Designing a minibinder against a fruit body lectin

The target was the fruit body lectin from Pezizomycotina: MAYTIKVRVYQTNTNAFFNIVERGIWHYANGGTWGEEKGGHKLTMDESGTSGMLRFVSEGGEEAFWVVAGIHKSVRWVDIVTNIIREDTCVKSLPEYYNGTKPERVAAREAQRESWAATNSEGRRISAKYTNPDGPNFDLNIVIG

The starting binder was: DEDEDEDEYFFFRIVAKTEDGEMSFEIPVTEEMAEFLKEMAKKLGVDLKDDDDKIVLNEEQLDAFDELLEKFQRMLFEEARRR

This is the structural model for those sequences.
């Protein structure tokens, strides 16, 4: 069964601008792709058990975080990790949600959340919320405070 | 402001085959940067074939490529911004 997650990013702060520096996809062979859509990014997935990660870095390079969104057992999930360093690329980090090396990552995927938020060491709040959580075509809003 | 000629960026795809599964990732590049990435991948022993719009790496090549890419982007950013 195919799923989509349409991601829109809103930056409401006035003191840092973030760019997406990397987009990752877990289980590429299962037909996952990122695409561009008016006003955002669209993750297309051919089956459950796939996910995509967006890595954000501020223009000064001083703040970084990722948002990961996917489908676990036919249910959407989302997670946010702040205070990452440059070496925490999607390549190295996305497998942590599946391979058991970091139980908290697997637990976050299995929690199948409709929304999540985290505050970084600078006091910046990053949030993500599905506005249409019942699929198979989801809308996810990311807000960078 | 989109009238600047070579500032158009697109996501360039890199596929990695790891022991935990296959994954892909994409980074924003210009066409010139994509050609540099392909040349760097060839130097790492990557066999570039009909899939000109992506690079396929094994785990060891991926680690080396990721380090080179970070260094390359940093050099370009500093040179363009300060000079």

All structures and effects on binding described here were computed, so they are plausible estimates rather than measurements.

1. The binder with L62E was predicted to be a weaker hit than its parent (the best design so far, here the starting one). Binder L62, in helix 2, had packed against target V91. With glutamate there, the binder could not be placed on the target with confidence. A charged group probably made a poor neighbour for the nonpolar valine, and leucine was kept.

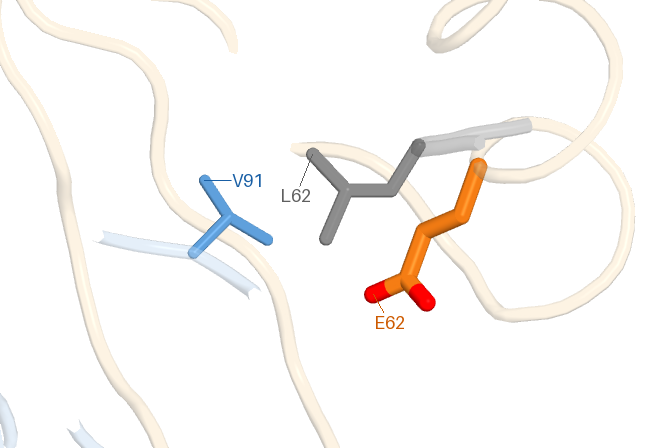
Binder change L62E beside target V91, with the old side chain in gray, the new one in orange and the target in blue. Here and below, any dashes link polar atoms that lie close in one sampled model; the text counts only contacts that most of the models share.

2. With M23V and P28M in place, predicted binding fell. Both positions lay in binder strand 2, where M23 had rested against target W26, V91 and P95, and P28 against target V21. The variant gave no reliable bound structure. Valine may have lacked methionine's reach, or the strand may have needed proline's rigidity, but the effects could not be separated. Neither change was kept.

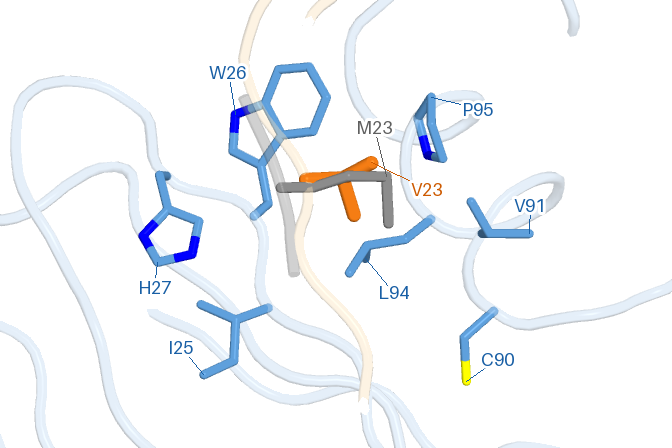
Binder change M23V among target residues including W26, V91 and P95.

3. The F25L variant was expected to bind more avidly than the parent. In strand 2, binder F25 had lain against target E22 and V91, whereas leucine touched target C90 and V91. The smaller, flexible side chain presumably fitted this nonpolar spot better than a rigid ring that also pressed on an acidic residue. This variant became the parent.

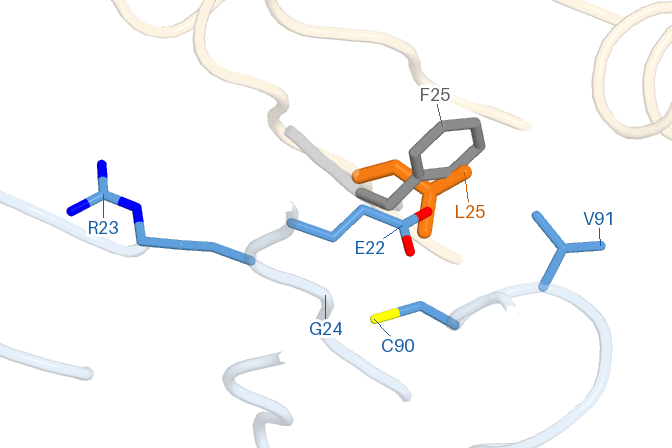
Binder change F25L near target E22, C90 and V91.

4. Next to the parent, the F11E variant was predicted to bind worse. Binder F11, in strand 1, had covered target I20, R23 and H41, and its replacement left no trustworthy model of the complex. Glutamate can pair with arginine in principle, but this patch seemed to prefer a broad nonpolar surface. Phenylalanine stayed.

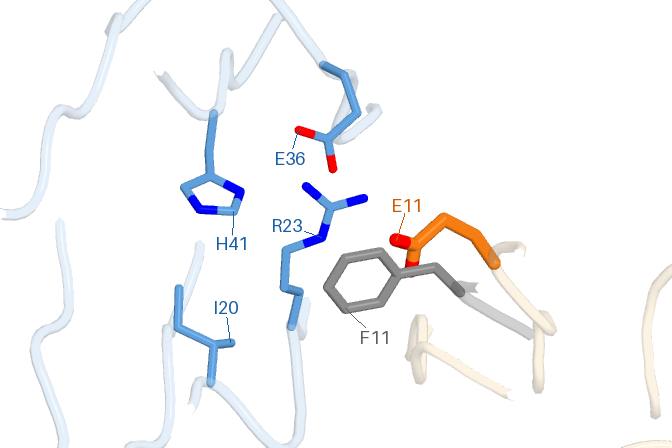
Binder change F11E with target I20, R23, E36 and H41.

5. The binder with R74A came out as a stronger predicted hit than the parent. Binder R74, in helix 2, had packed against target R86, bringing two positive charges together. Alanine still touched R86 but carried no charge, so relief of repulsion was the likely benefit. Shortening a side chain can remove an unfavorable pairing without giving up the contact. R74A was carried forward.

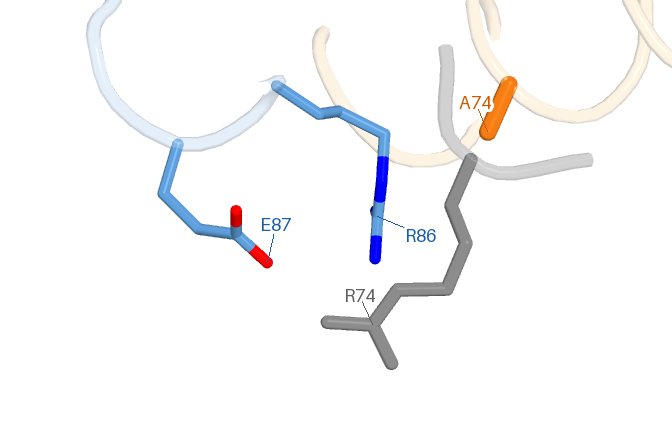
Binder change R74A beside target R86 and E87.

6. With E22R and D66G in place, modelled binding dropped. Binder position 22, in strand 2, kept its backbone hydrogen bond to target H27. In helix 2, glycine gave up D66's hydrogen bond to target T89, its salt bridge to target K92 and its packing on T89 and V91. Glycine also tends to destabilize helices, making it a plausible cause, though the charge reversal may have contributed. Both changes were discarded.

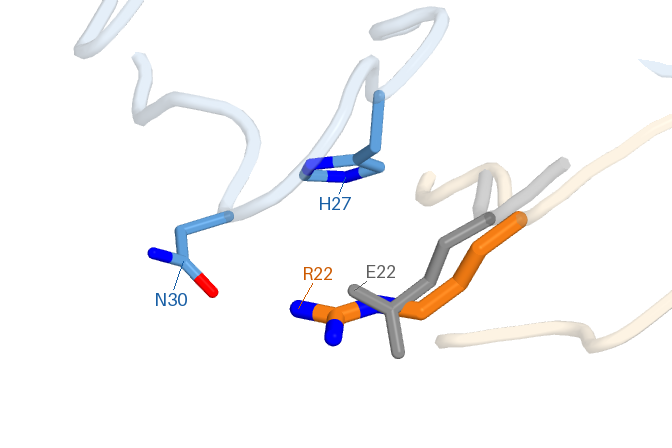
Binder change E22R near target H27 and N30.

7. The variant with I27Y and F77Q was likely, by prediction, to bind more avidly than the parent. In strand 2, binder I27 had only grazed target V21 and E22, while tyrosine packed against that glutamate and hydrogen-bonded to it. In helix 2, F77 had packed on target V21, V57 and G61, where glutamine made only light contact. Binder E70 also gained a salt bridge to target K92. The new polar interactions may have outweighed the lost packing, but neither change was isolated. Both entered the parent.

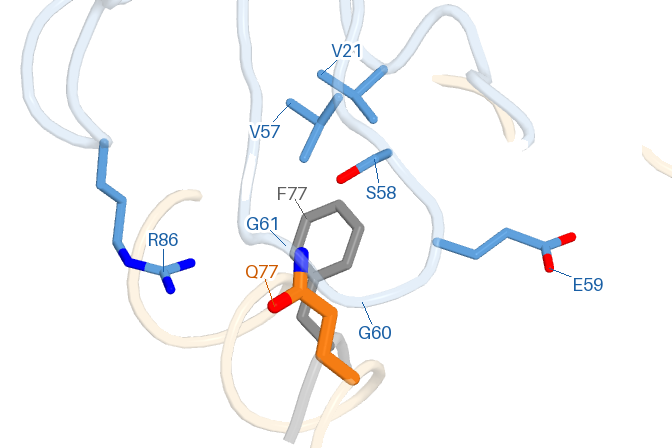
Binder change F77Q near target V21, V57, E59 and G61.

8. Compared with the parent, the variant with F11G, R13E, E22S and E67K was computed to bind worse. Glycine removed binder F11's packing on target R23, E36 and H41, and R13E, also in strand 1, ended a faint contact with target T33. Binder S22 kept the backbone bond to target H27, while position 67 in helix 2 had no lasting contact in either form. Losing the ring seemed the likeliest cost, even though binder F10 now reached target I20 and R23. The parent stood.

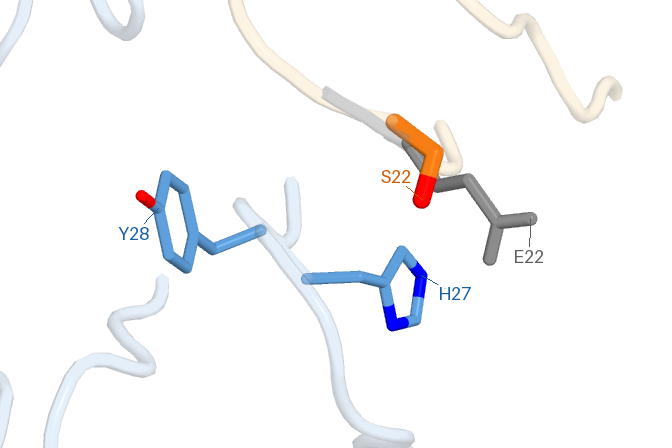
Binder change E22S beside target H27 and Y28.

9. The binder with K54E and D66Q was predicted to be a hit comparable to the parent. Binder loop position 54 made no stable target contact before or after. Q66 merely brushed target E22, T89 and V91, giving up aspartate's hydrogen bond and salt bridge. It also removed a negative charge close to target E22, which may have offset those losses. Neither change was adopted.

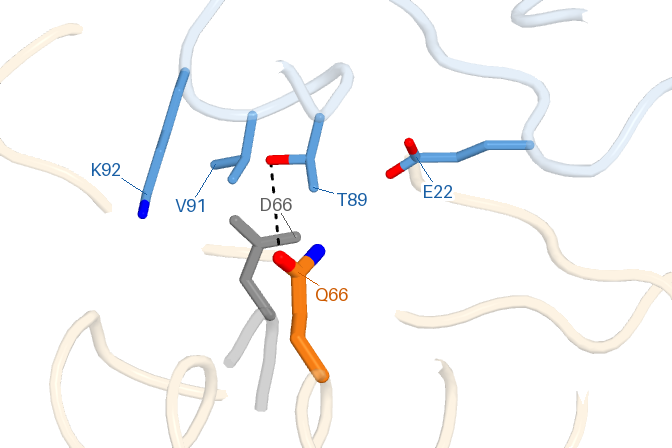
Binder change D66Q with target E22, T89, V91 and K92.

10. With Y27V, D66Q, E70V and Q77R in place, predicted binding fell sharply. Binder V27 lost tyrosine's hydrogen bond to target E22. In helix 2, Q66 still hydrogen-bonded to target T89, but neither it nor V70 could form a salt bridge with target K92. Binder R77 packed on target V57 while bringing a positive charge near target R86. Lost polar pairings and new repulsion may have added up, and all four changes were dropped.

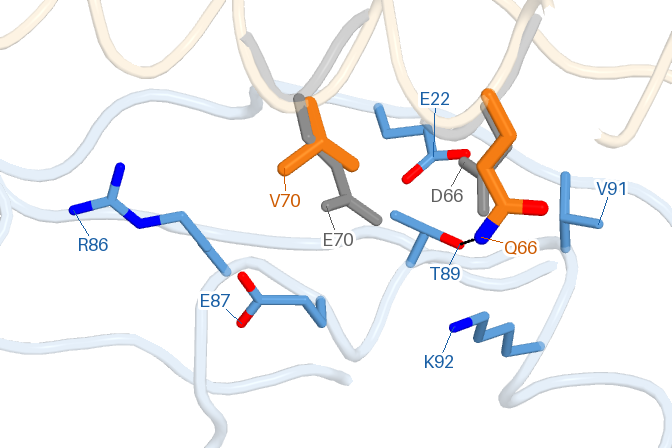
Binder changes D66Q and E70V near target R86, E87, T89 and K92.

11. The variant with E22D and Q73K was expected to bind far less avidly than the parent. Binder D22 made backbone hydrogen bonds to target Y28 as well as H27. In helix 2, Q73 had hydrogen-bonded to the backbone of target V21, whereas lysine only skimmed target R86. Binder D66 also lost its hold on target T89, although E70 gained a salt bridge to target R86. Disturbed anchoring of the helix was a plausible but unproven explanation. The parent was retained.

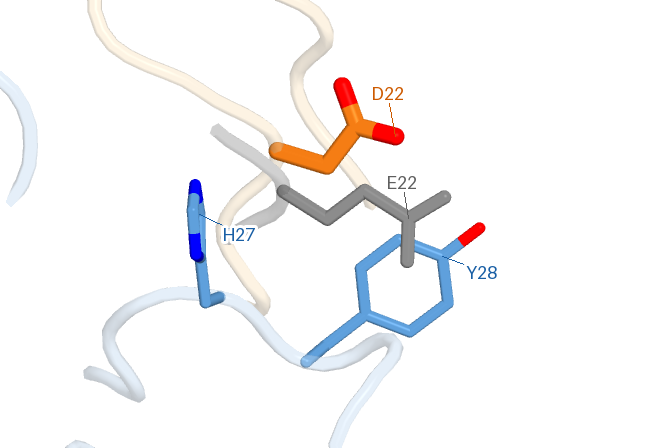
Binder change E22D beside target H27 and Y28.

12. Next to the parent, the L62V variant was modelled as binding about equally well. The shorter binder side chain only just reached target V91, against which leucine had packed. Taken with L62E, this suggested that nonpolar character mattered more here than close contact. Leucine remained.

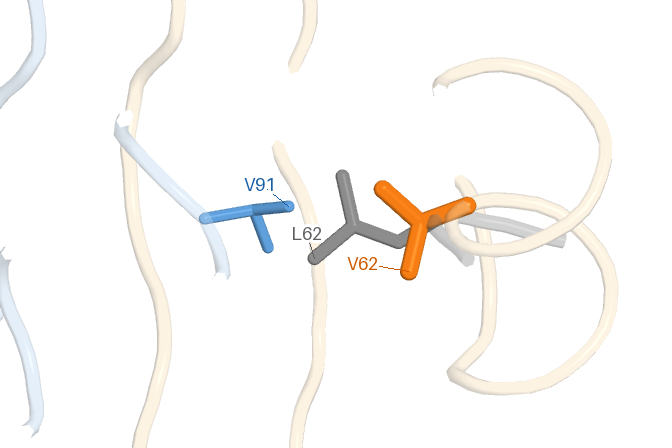
Binder change L62V beside target V91.

13. The binder with T18F was a weaker predicted hit than the parent. Binder T18, in strand 1, had lightly touched target W26, and the larger phenylalanine found no steady partner. Elsewhere, binder D20 lost contact with W26, and binder E70 lost its contacts with target T89 and K92. The cost may therefore have been indirect, through a shift of the interface. This variant was set aside.

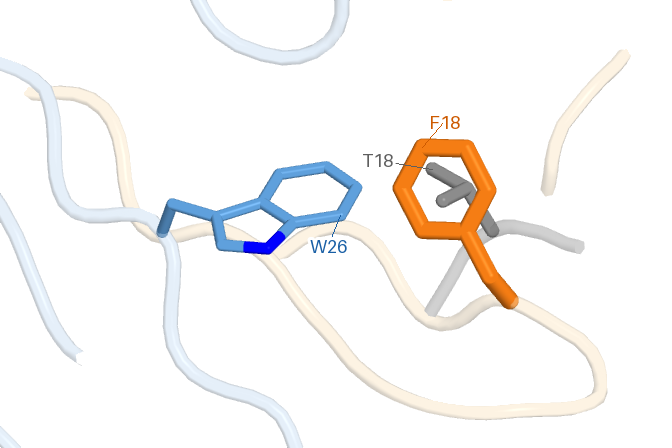
Binder change T18F near target W26.

14. With D20E, Y27F, L62I and E70F in place, computed binding declined. In a binder loop, E20 traded packing on target W26 for a hydrogen bond to target N99, while binder I62 preserved contact with target V91. Binder F27 still lay against target E22 but lacked the hydroxyl needed to bond with it. Binder F70 packed on target R86 and E87, without the salt bridge to K92. Either lost polar interaction could have mattered, and none of the changes was kept.

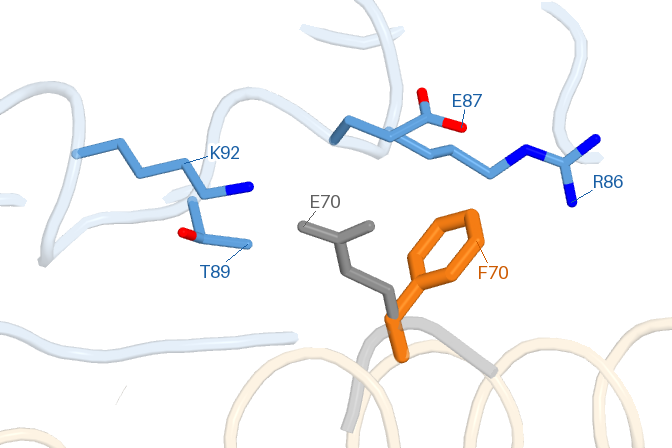
Binder change E70F with target R86, E87, T89 and K92.

15. The D66Q variant was expected to bind about as well as the parent. Binder Q66 again made only glancing contact with target E22, T89 and V91. Binder E70 also lost its salt bridge to target K92, along with its unfavorable closeness to target E87. Salt bridges to K92 thus seemed dispensable in this background, perhaps because repulsions eased at the same time. Aspartate stayed.

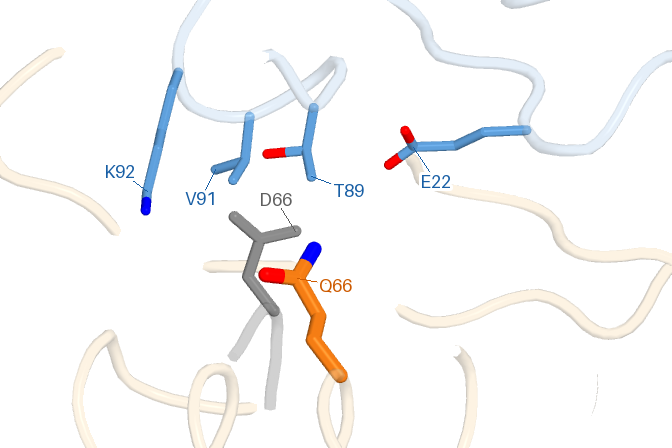
Binder change D66Q among target E22, T89, V91 and K92.

16. Set beside the parent, the variant with T18F, S24T, D53R and E70V was predicted to bind better. In strand 2, binder T24 kept the backbone bond to target I25 and added packing against it; threonine's branched side chain also suits strands. Binder V70 packed on target R86 and E87, giving up the K92 salt bridge but removing a like charge near E87. Binder F18 and loop residue R53 had no steady target contacts, and D20 shifted from target W26 to Y28. Because T18F alone had been unfavorable, the gain probably arose elsewhere, though no single change could be credited. All four were carried forward.

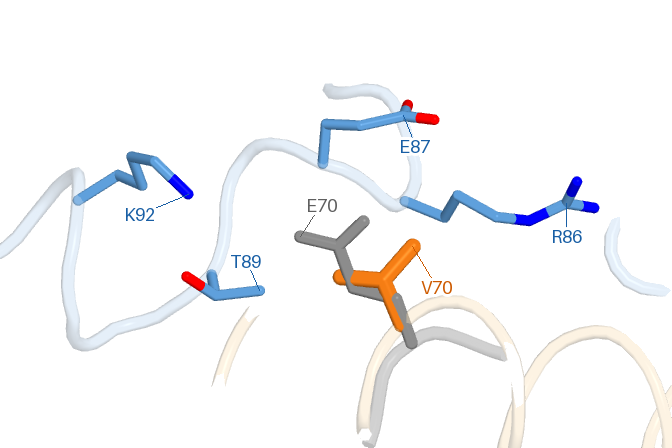
Binder change E70V with target R86, E87, T89 and K92.

17. With F11G, E19S, T24S and Y27V in place, modelled binding dropped steeply. The binder lost F11's packing on target R23, E36 and H41, T24's packing on target I25, and Y27's hydrogen bond to target E22. Binder L25 also parted from target C90, while loop position 19 had no lasting contact either way. Trimming several side chains at once probably left the sheet poorly supported on the target. The parent was unchanged.

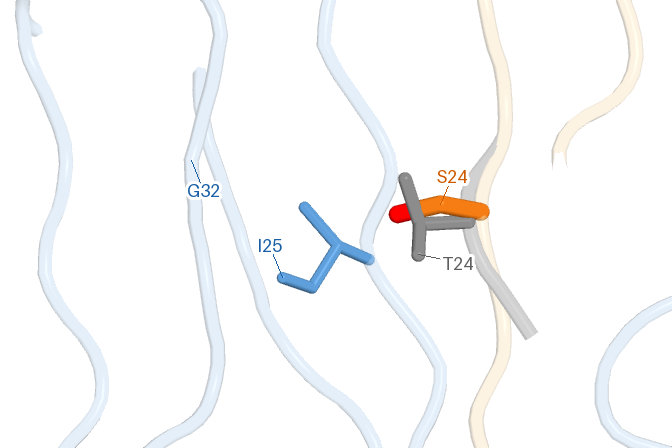
Binder change T24S near target I25 and G32.

18. The D66Q variant of the current parent was predicted to bind far less avidly, and was not kept. Binder Q66 retained packing on target V91 but lost the bonds to target T89 and K92. The same change had been tolerated in variants 9 and 15, which still had E70. One reading, consistent with variant 10, was that the binder needed an acid at either 66 or 70, near target R86 and K92. Salt bridges alone did not explain it, since variant 15 had lost both to K92, and the two parents also differed at three other positions.

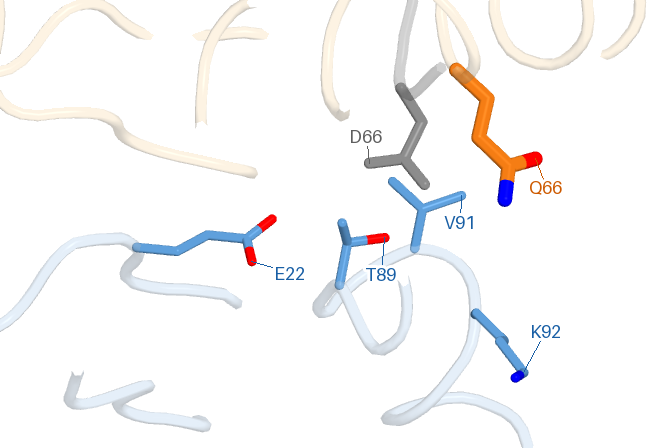
Binder change D66Q beside target E22, T89, V91 and K92.

The best design overall was variant 16, which carried T18F, S24T, F25L, I27Y, D53R, E70V, R74A and F77Q. It was predicted to bind far better than the starting binder, with a confidently modelled interface.

Its sequence was: DEDEDEDEYFFFRIVAKFEDGEMTLEYPVTEEMAEFLKEMAKKLGVDLKDDDRKIVLNEEQLDAFDELLVKFQAMLQEEARRR

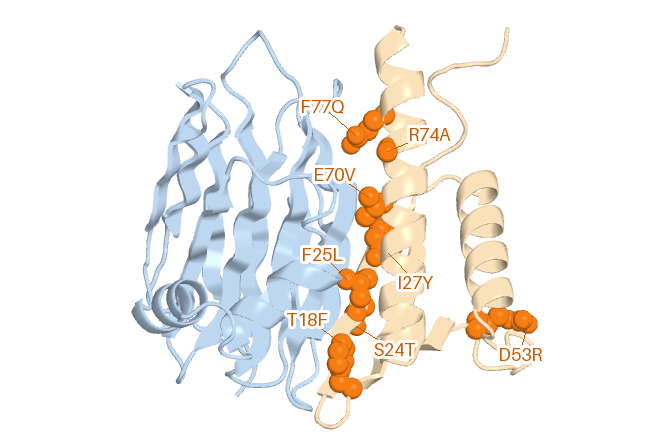
The final complex, with the target in pale blue, the binder in pale orange and the side chains that differ from the start as orange spheres.

The predictions favored a binder whose strand 2 paired with a target strand, through backbone bonds from binder positions 22, 24 and 26 to target H27, I25 and R23. Binder E26 added a salt bridge to R23, and T24 added packing on I25. Around target V91, the favored side chains were nonpolar: methionine at binder position 23, leucine rather than phenylalanine at 25, and leucine or valine at 62. An aromatic ring at binder position 11 covered target R23 and H41, and tyrosine at 27 offered a hydroxyl to target E22.

Along binder helix 2, the predictions favored glutamine at 73, bonded to the backbone of target V21 and to target R55, and a small neutral residue at 74 beside target R86. With valine at binder position 70, they strongly favored keeping aspartate at 66, facing target T89 and K92. They argued against an acid at binder position 11 or 62, positive charge close to target R86, and removing the acids at both 66 and 70. The preferences at binder positions 23, 24, 27, 70 and 73 were less certain, because they rested on changes made in combination.